Biochemist: The target is the YCII-related domain-containing protein, and the binder is a 91-residue minibinder.
Target sequence: MIIVTFKFKKPLEELLAKFEEHNKFLDEYFANNKFIASGPLEDKTGAIIVVMSDSLEEVKNMMKLDPFCIYDLVDLEFTLFQANKISSNLLSN
Starting binder, our first incumbent: GKEELLKQAKELLAEVIDRLKGASGDKGSDRRSMVSGSGSVKSFKNFNKEEIEEELEEIAERFKNDENLTYEELEDIAWDLMFLMQQISYN

Predicted complex (target, then binder):
Amino acid sequence: MIIVTFKFKKPLEELLAKFEEHNKFLDEYFANNKFIASGPLEDKTGAIIVVMSDSLEEVKNMMKLDPFCIYDLVDLEFTLFQANKISSNLLSN
Amino acid sequence: GKEELLKQAKELLAEVIDRLKGASGDKGSDRRSMVSGSGSVKSFKNFNKEEIEEELEEIAERFKNDENLTYEELEDIAWDLMFLMQQISYN
């Protein structure tokens, strides 16, 4: 499982200008169950996406399609971890 | 700047209102999600239309007195509206 951490590096106005396109990117990967959670950091300095993948290469390629990355509005950090325990609520069909 | 952010925030407010009208279907089902970060440090909240509408009313009231809003206050409003929009679209 991979945690993608966004660090915002541009003014909010630039993020807002790409927000609708960013949401459409998220919608696609939530609809196919590749993304399982997303939301802002509490201090609003960035956001997190939790990705159902064990491949850093796959996730890095996915993130190239995000308008926030295309327009260089964020820096990304990737954390790969072994998800040995997952809540049964997230495993529901 | 402040003028652009104000314009963007007003546009976003109008879009949130429009999305709430389109999402008037019954979405009150309990979602037992492990997702944290609905813009709060608290436990998971039910994504409930009434709660979203109450938050939106508070945000709209802050806008009615917008002549005295600082850039930082506008940023807070714009962030809240962004996160409400995501909650409506996905939940």
């Amino acid at each position: 499982m991979i945690i993608v951490t966004f660090k915002f590096k541009k003014p909010l106005e630039e993020l807002l200008a790409k927000f609708e396109e960013h949401n459409k990117f998220l919608d696609e990967y939530f609809a196919n169950n590749k993304f399982i959670a997303s939301g802002p950091l509490e201090d609003k300095t960035g956001a997190i996406i939790v990705v159902m993948s064990d491949s850093l290469e796959e996730v890095k390629n996915m993130m190239k399609l995000d308008p926030f990355c295309i327009y260089d509005l964020v820096d990304l950090e990737f954390t790969l971890f072994q998800a040995n325990k997952i809540s049964s609520n997230l495993l529901s069909n | 700047g402040k003028e652009e952010l104000l314009k963007q925030a007003k546009e976003l407010l109008a879009e949130v209102i429009d999305r709430l009208k389109g999402a008037s279907g019954d979405k009150g089902s309990d979602r037992r999600s492990m997702v944290s970060g609905s813009g709060s440090v608290k436990s998971f909240k039910n994504f409930n239309k009434e709660e979203i509408e109450e938050e939106l009313e508070e945000i709209a009231e802050r806008f009615k007195n917008d002549e005295n809003l600082t850039y930082e206050e506008l940023e807070d409003i714009a962030w809240d509206l962004m996160f409400l929009m995501q909650q409506i679209s996905y939940n």
The structures are computed, and any change in binding reported here is a prediction, not a measurement. What does the first step, Tyr71Lys with Gln86Glu and Tyr90Phe, do to predicted affinity for the target? In the binder's helix 3, Tyr71 hydrogen-bonds to the target's Glu13, and Gln86 lies on the target's Phe19 and hydrogen-bonds to its Asn23. Tyr90, in the end loop, has no steady contact.

Structural biologist: It leaves predicted affinity about the same, so the incumbent stays. Lys71 forms a salt bridge with the target's Glu13, while Glu86 keeps Phe19 but loses the Asn23 hydrogen bond. Phe90 only grazes the target's Asp27. The new charge pairing may roughly offset what is lost.

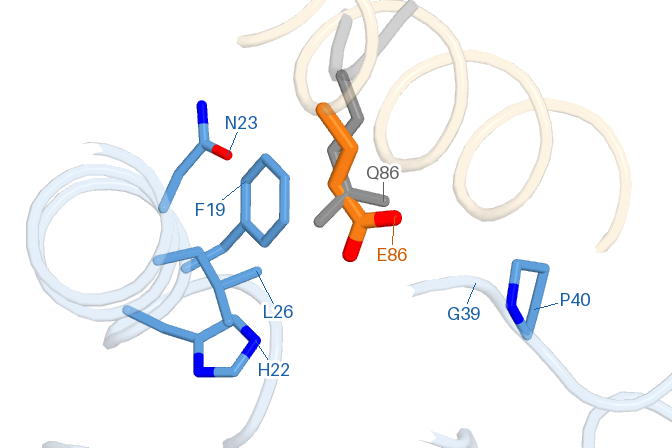
Close-up of Gln86Glu, with the old side chain in gray, the new one in orange and the target's Phe19, His22, Asn23, Leu26, Gly39 and Pro40 in blue. Each close-up shows one of several predicted models, with close polar atoms joined by dashes; the text follows the consensus of the predictions, so the two can differ.

Biochemist: Thinking about Leu12Ile, Tyr71Val and Asp80Pro for the binder. Worth it? Leu12, in helix 1, rests on the target's Phe19; Tyr71 holds Glu13; Asp80, in helix 3, makes a salt bridge with the target's Lys44.

Structural biologist: Probably not; binding is predicted to fall, and the incumbent stays. Ile12 moves to the target's Leu16, while Val71 and Pro80 have no steady contact. Neither can replace the polar link it removes, which likely contributes, though the three edits can't be separated.

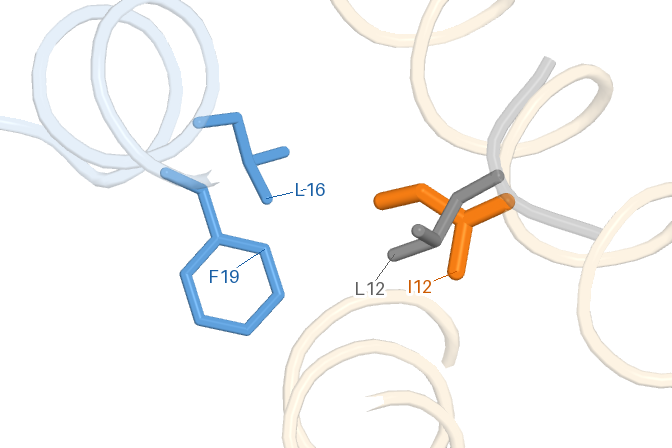
Close-up of Leu12Ile, with the target's Leu16 and Phe19.

Biochemist: If we swap in the Glu4Tyr and Tyr71Asn variant, is the binder expected to hold onto the target any differently? Glu4, in helix 1, and Tyr71 both sit against the target's Glu13.

Structural biologist: Yes, it is expected to lose hold, and the incumbent stays. The model can't place this variant reliably, so its new contacts can't be read and the reason stays open.

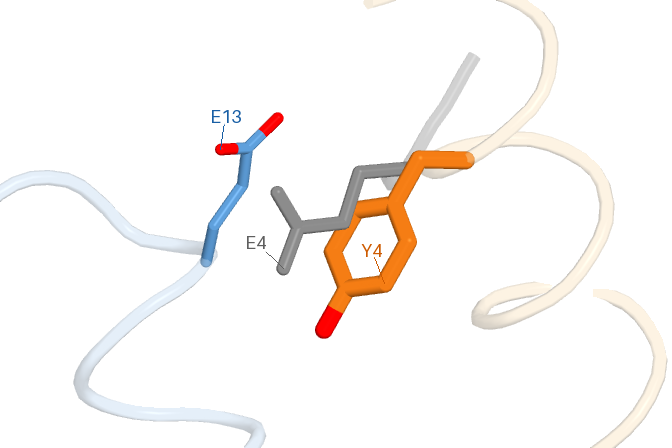
Close-up of Glu4Tyr, with the target's Glu13.

Biochemist: Is the variant with Val41Arg, Lys42Arg and Asp66Pro predicted to bind the target less or more avidly than the incumbent? All three are loop residues without steady target contacts.

Structural biologist: More avidly, by prediction, so all three edits carry forward. Yet none of the new residues touches the target, and Leu12 even loses its contact with the target's Phe19. The contacts don't explain the gain.

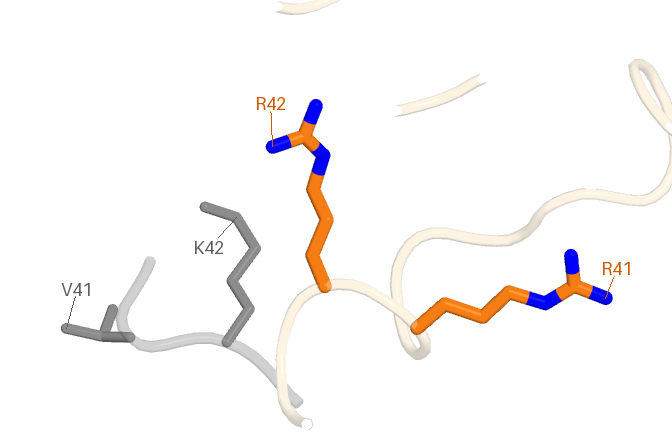
Close-up of Lys42Arg and Val41Arg, the old binder laid onto the new pose, with no target residue close enough to be drawn.

Biochemist: Would Glu4Leu plus Trp79Phe be expected to tighten or loosen the grip on the target? Glu4 lies against the target's Glu13. Trp79, in helix 3, covers the target's Phe8, Leu12, Leu15 and Lys44.

Structural biologist: Tighten it, by prediction, and both edits join the incumbent. Leu4 still lies against Glu13, now without setting one negative charge beside another, which may help. Phe79 keeps Phe8 and Lys44, gains the target's Pro40, and gives up Leu12 and Leu15. The step doesn't show which edit matters more.

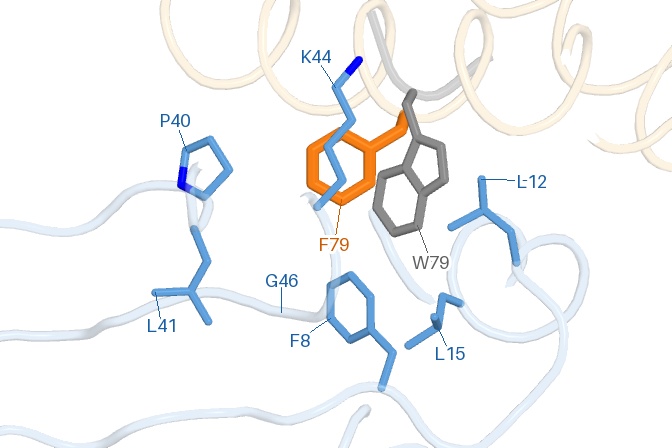
Close-up of Trp79Phe, with the target's Phe8, Leu12, Leu15, Pro40, Leu41, Lys44 and Gly46.

Biochemist: What do Tyr71Met and Glu75Leu do to predicted affinity? Tyr71 hydrogen-bonds to the target's Glu13, and Glu75, one helical turn on, lightly touches its Leu12.

Structural biologist: They reduce it sharply, by prediction; the incumbent stays. Leu75 does settle on Leu12, but Met71 makes only slight contact with Glu13. Gly1's backbone hydrogen bond to Glu13 and Leu4's contact there also go. Methionine can't replace tyrosine's hydrogen bond, a likely part of the loss.

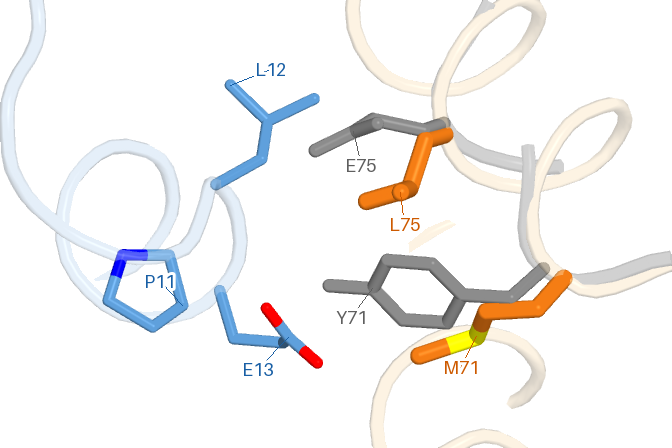
Close-up of Tyr71Met and Glu75Leu, with the target's Pro11, Leu12 and Glu13.

Biochemist: Thinking about Phe83Pro alone. Worth it? Phe83, in helix 3, contacts the target's Phe8, Pro40 and Ala47.

Structural biologist: Not for binding; little change is expected, and the incumbent stays. Pro83 keeps only a light touch on Pro40. Elsewhere, the binder's Leu12 and Gln86 meet the target's Phe19, and Phe79 regains contact with the target's Leu12, which may make up for the loss.

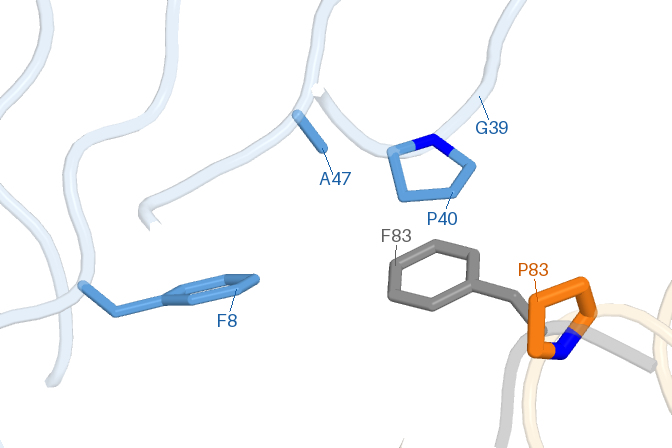
Close-up of Phe83Pro, with the target's Phe8, Gly39, Pro40 and Ala47.

Biochemist: If we swap in Leu4Ile, Leu12Ile and Glu75Leu, is the hold expected to change? Leu4 lies on the target's Glu13, Leu12 lightly meets its Leu16, and Glu75 lightly meets its Leu12.

Structural biologist: Yes, it is predicted to weaken, so the incumbent stays. Ile4 keeps Glu13, Ile12 rests more firmly on Leu16, and Leu75 covers the target's Leu12. However, the binder's Leu5 loses that same Leu12, and Met82 loses Phe8. With contacts both won and lost, the cause is unclear.

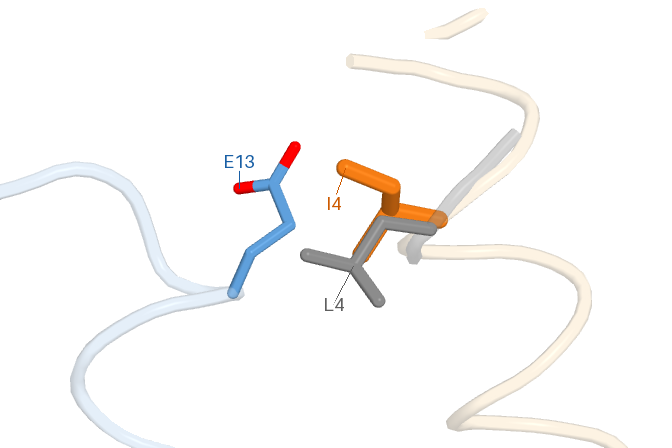
Close-up of Leu4Ile, with the target's Glu13.

Biochemist: Is the variant with Gln8Val, Phe83Trp and Gln86Ile predicted to bind less or more avidly than the incumbent? Gln8, in helix 1, hydrogen-bonds to the backbone of the target's Glu13 and also touches Leu16. Phe83 meets Phe8, Pro40 and Ala47, and Gln86 hydrogen-bonds to Asn23.

Structural biologist: Far less avidly, by prediction; the incumbent stays. The whole pose shifts. Val8 keeps Leu16, Trp83 meets the target's Gly39 and Pro40, and Ile86 lies on Phe19. Valine and isoleucine side chains can't hydrogen-bond, so two polar links vanish, a plausible part of the drop.

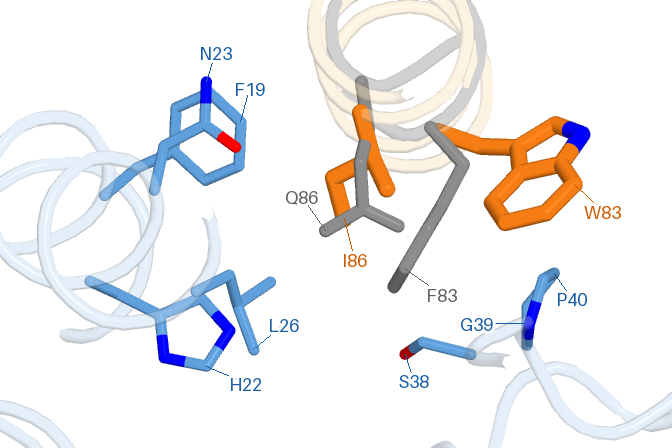
Close-up of Phe83Trp and Gln86Ile, with the target's Phe19, His22, Asn23, Leu26, Ser38, Gly39 and Pro40.

Biochemist: Would Leu4Ala with Gln8Glu be expected to tighten or loosen the grip? Leu4 lies on the target's Glu13, and Gln8 hydrogen-bonds to that residue's backbone while touching Leu16.

Structural biologist: Loosen it, by prediction, so the incumbent stays. Ala4 and Glu8 still touch Glu13, and Glu8 keeps Leu16, but the hydrogen bond is gone. Glu8 also brings a negative charge up to the target's own glutamate, which probably hurts, though the smaller Ala4 may share the blame.

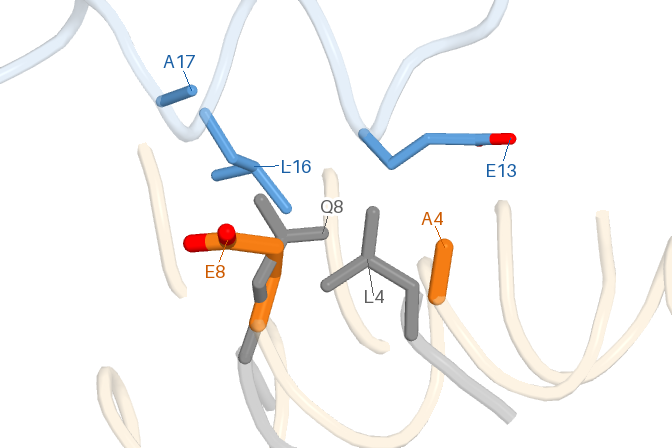
Close-up of Gln8Glu and Leu4Ala, with the target's Glu13, Leu16 and Ala17.

Biochemist: What do Ile17Lys, Phe83Asp and Met85Arg do to predicted affinity? Ile17, in helix 1, has no steady contact. Phe83 meets the target's Phe8, Pro40 and Ala47, and Met85, in helix 3, lies on its Phe19.

Structural biologist: They raise it, by prediction, and all three edits carry forward. Arg85 stays on Phe19 and adds a salt bridge with the target's Glu20. Asp83 keeps only Pro40, and Lys17 touches nothing. The binder's Arg19 also pairs with Glu20. The new charge pairing is a likely contributor, but the edits came together.

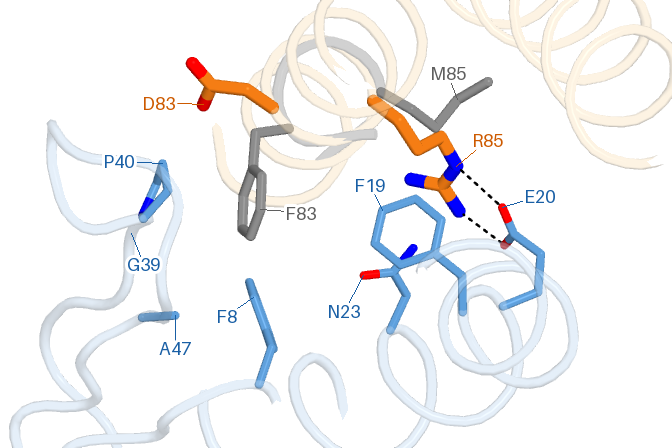
Close-up of Phe83Asp and Met85Arg, with the target's Phe8, Phe19, Glu20, Asn23, Gly39, Pro40 and Ala47.

Biochemist: Thinking about Leu12Pro, Phe79Pro and Arg85Ile. Worth it? Leu12 rests on the target's Phe19, Phe79 on Phe8, Pro40 and Lys44, and Arg85 on Phe19 with its salt bridge to Glu20.

Structural biologist: Probably not; a large fall in binding is predicted, and the incumbent stays. The variant has no reliable placement, so contacts can't be compared. Proline tends to disrupt helices, and two sit in helices here, which may be why.

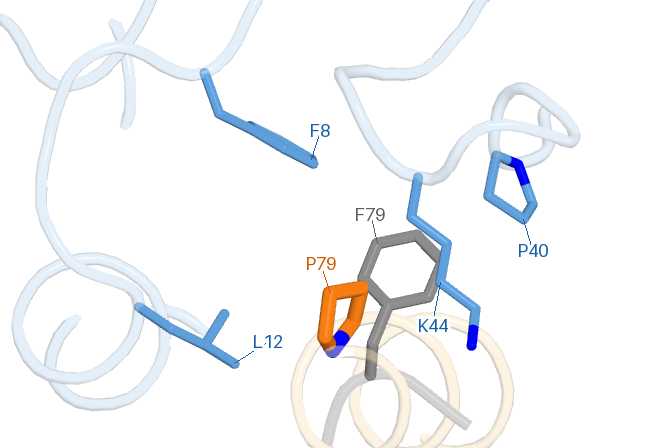
Close-up of Phe79Pro, the variant laid onto the earlier design's pose, with the target's Phe8, Leu12, Pro40 and Lys44.

Biochemist: If we swap in Glu15Gly, Arg41Lys and Arg42Tyr, is the binder expected to hold any differently? Glu15, in helix 1, sits near the like-charged Glu20 of the target. Arg41 touches nothing, and Arg42 just reaches the target's Asn93.

Structural biologist: Not really; the prediction is about the same, and the incumbent stays. None of the three new residues has a steady contact. Relief from the Glu15 repulsion may be cancelled by the binder's Tyr90 losing the target's Leu26 and Phe30.

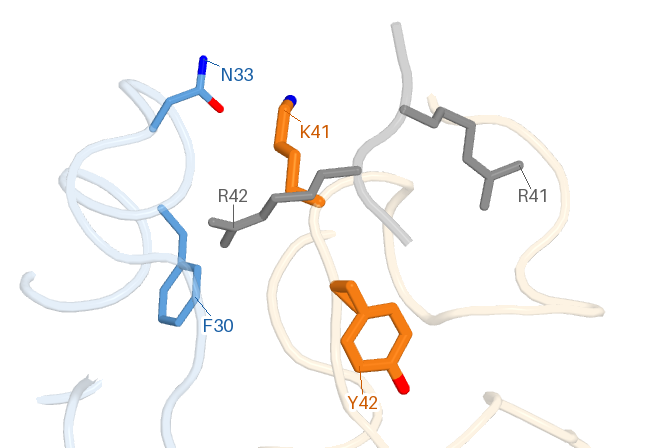
Close-up of Arg42Tyr and Arg41Lys, the old binder laid onto the new pose, with the target's Phe30 and Asn33.

Biochemist: Is the Phe44Val and Gln86Arg variant predicted to bind less or more avidly than the incumbent? Phe44 is a loop residue away from the target; Gln86 covers the target's Phe19 and hydrogen-bonds to Asn23.

Structural biologist: Less avidly, by prediction, and the incumbent stays. Arg86 still covers Phe19 but hydrogen-bonds to the target's Ser38 instead, and Val44 touches nothing. One hydrogen bond replaces another, so the contacts don't account for the drop.

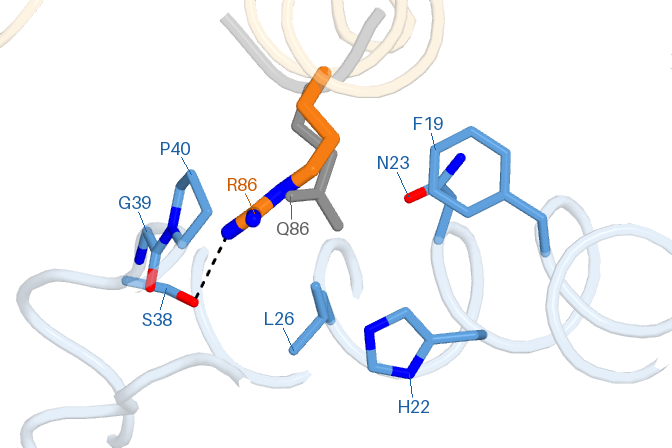
Close-up of Gln86Arg, with the target's Phe19, His22, Asn23, Leu26, Ser38, Gly39 and Pro40.

Biochemist: Would Phe44Glu, Ala78Leu and Tyr90Phe be expected to tighten or loosen the grip? Phe44 has no steady contact, Ala78 in helix 3 lightly meets the target's Leu12 and Leu16, and Tyr90 meets its Leu26, Asp27 and Phe30.

Structural biologist: Loosen it greatly, by prediction; the incumbent stays. Again the variant can't be placed reliably. Leucine is much bulkier than alanine and may not fit at position 78, but the other two edits could matter too.

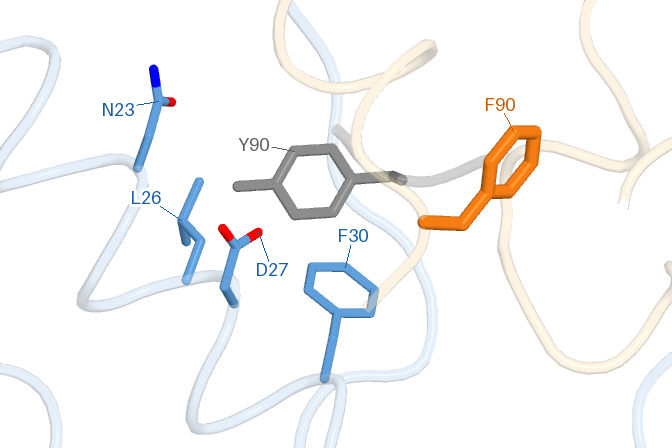
Close-up of Tyr90Phe, the variant laid onto the earlier design's pose, with the target's Asn23, Leu26, Asp27 and Phe30.

Biochemist: What does Ala78Gly, on its own, do to predicted affinity? Ala78 lightly touches the target's Leu12 and Leu16.

Structural biologist: It raises it, by prediction, and the variant becomes the incumbent. As a lone edit, it gets the credit. Gly78 keeps only a light touch on Leu12, and Met82 loses Leu12, so the contacts don't explain the gain. Extra room from the smaller residue is one possibility.

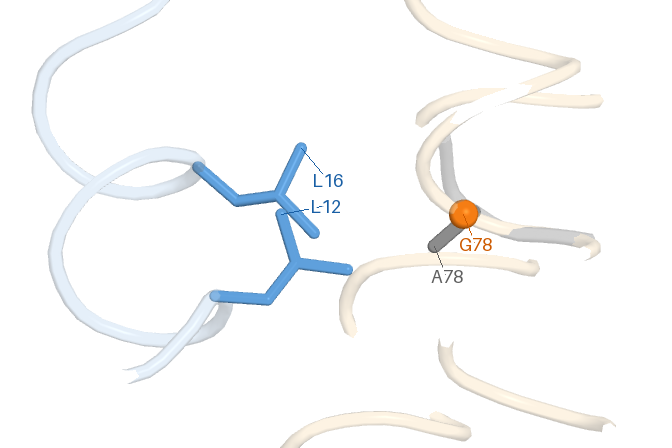
Close-up of Ala78Gly, with the target's Leu12 and Leu16.

Biochemist: Which design finishes as the overall best?

Structural biologist: This one, carrying Glu4Leu, Ile17Lys, Val41Arg, Lys42Arg, Asp66Pro, Ala78Gly, Trp79Phe, Phe83Asp and Met85Arg. Its binding is predicted to be far better than the start's.
Final binder: GKELLLKQAKELLAEVKDRLKGASGDKGSDRRSMVSGSGSRRSFKNFNKEEIEEELEEIAERFKNPENLTYEELEDIGFDLMDLRQQISYN

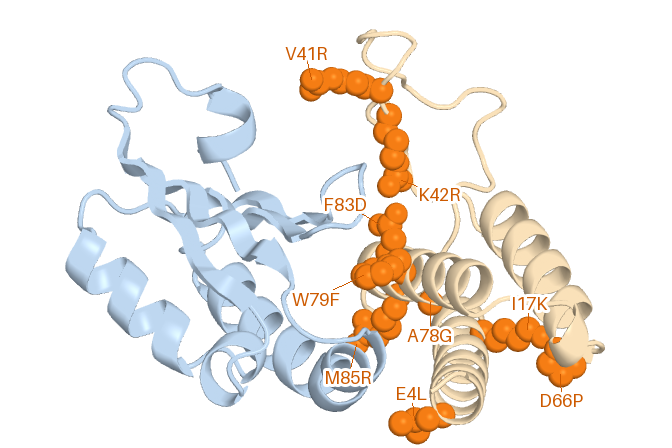
The whole final complex, with the target in pale blue, the binder in pale orange and the side chains that differ from the start as orange spheres.

Biochemist: So what does this target want from a binder?

Structural biologist: The predictions favor two binder helices that match a greasy surface edged with charge. The binder's Leu5, Leu12, Phe79 and Met82 cover the target's Phe8, Leu12, Leu16 and Phe19, so those positions suit hydrophobic side chains.

Around the target's Glu13, they favor an uncharged Leu4, with Gln8 and Tyr71 supplying hydrogen bonds. Lys71 held level in a mixed step, whereas valine, asparagine and methionine there all appeared in losing sets. An acid at 8 is best avoided.

Opposite charges suit the rim: Asp76 and Asp80 face the target's Lys44, and Arg85 faces Glu20 while covering Phe19. Gln86 serves Phe19 and Asn23; isoleucine and arginine there came only in losing combinations, and glutamate brought no gain. Position 83 looks fairly tolerant, since proline alone changed little and aspartate came with a gain, though tryptophan came in a losing set.

At 78, keep it small: glycine is the one choice tested alone that helped. Be wary of proline at 12, 79 and 80, and of leucine at 75, which lost in both combinations despite covering the target's Leu12. Most of these edits were tested in groups, so those cautions are leads, not proof.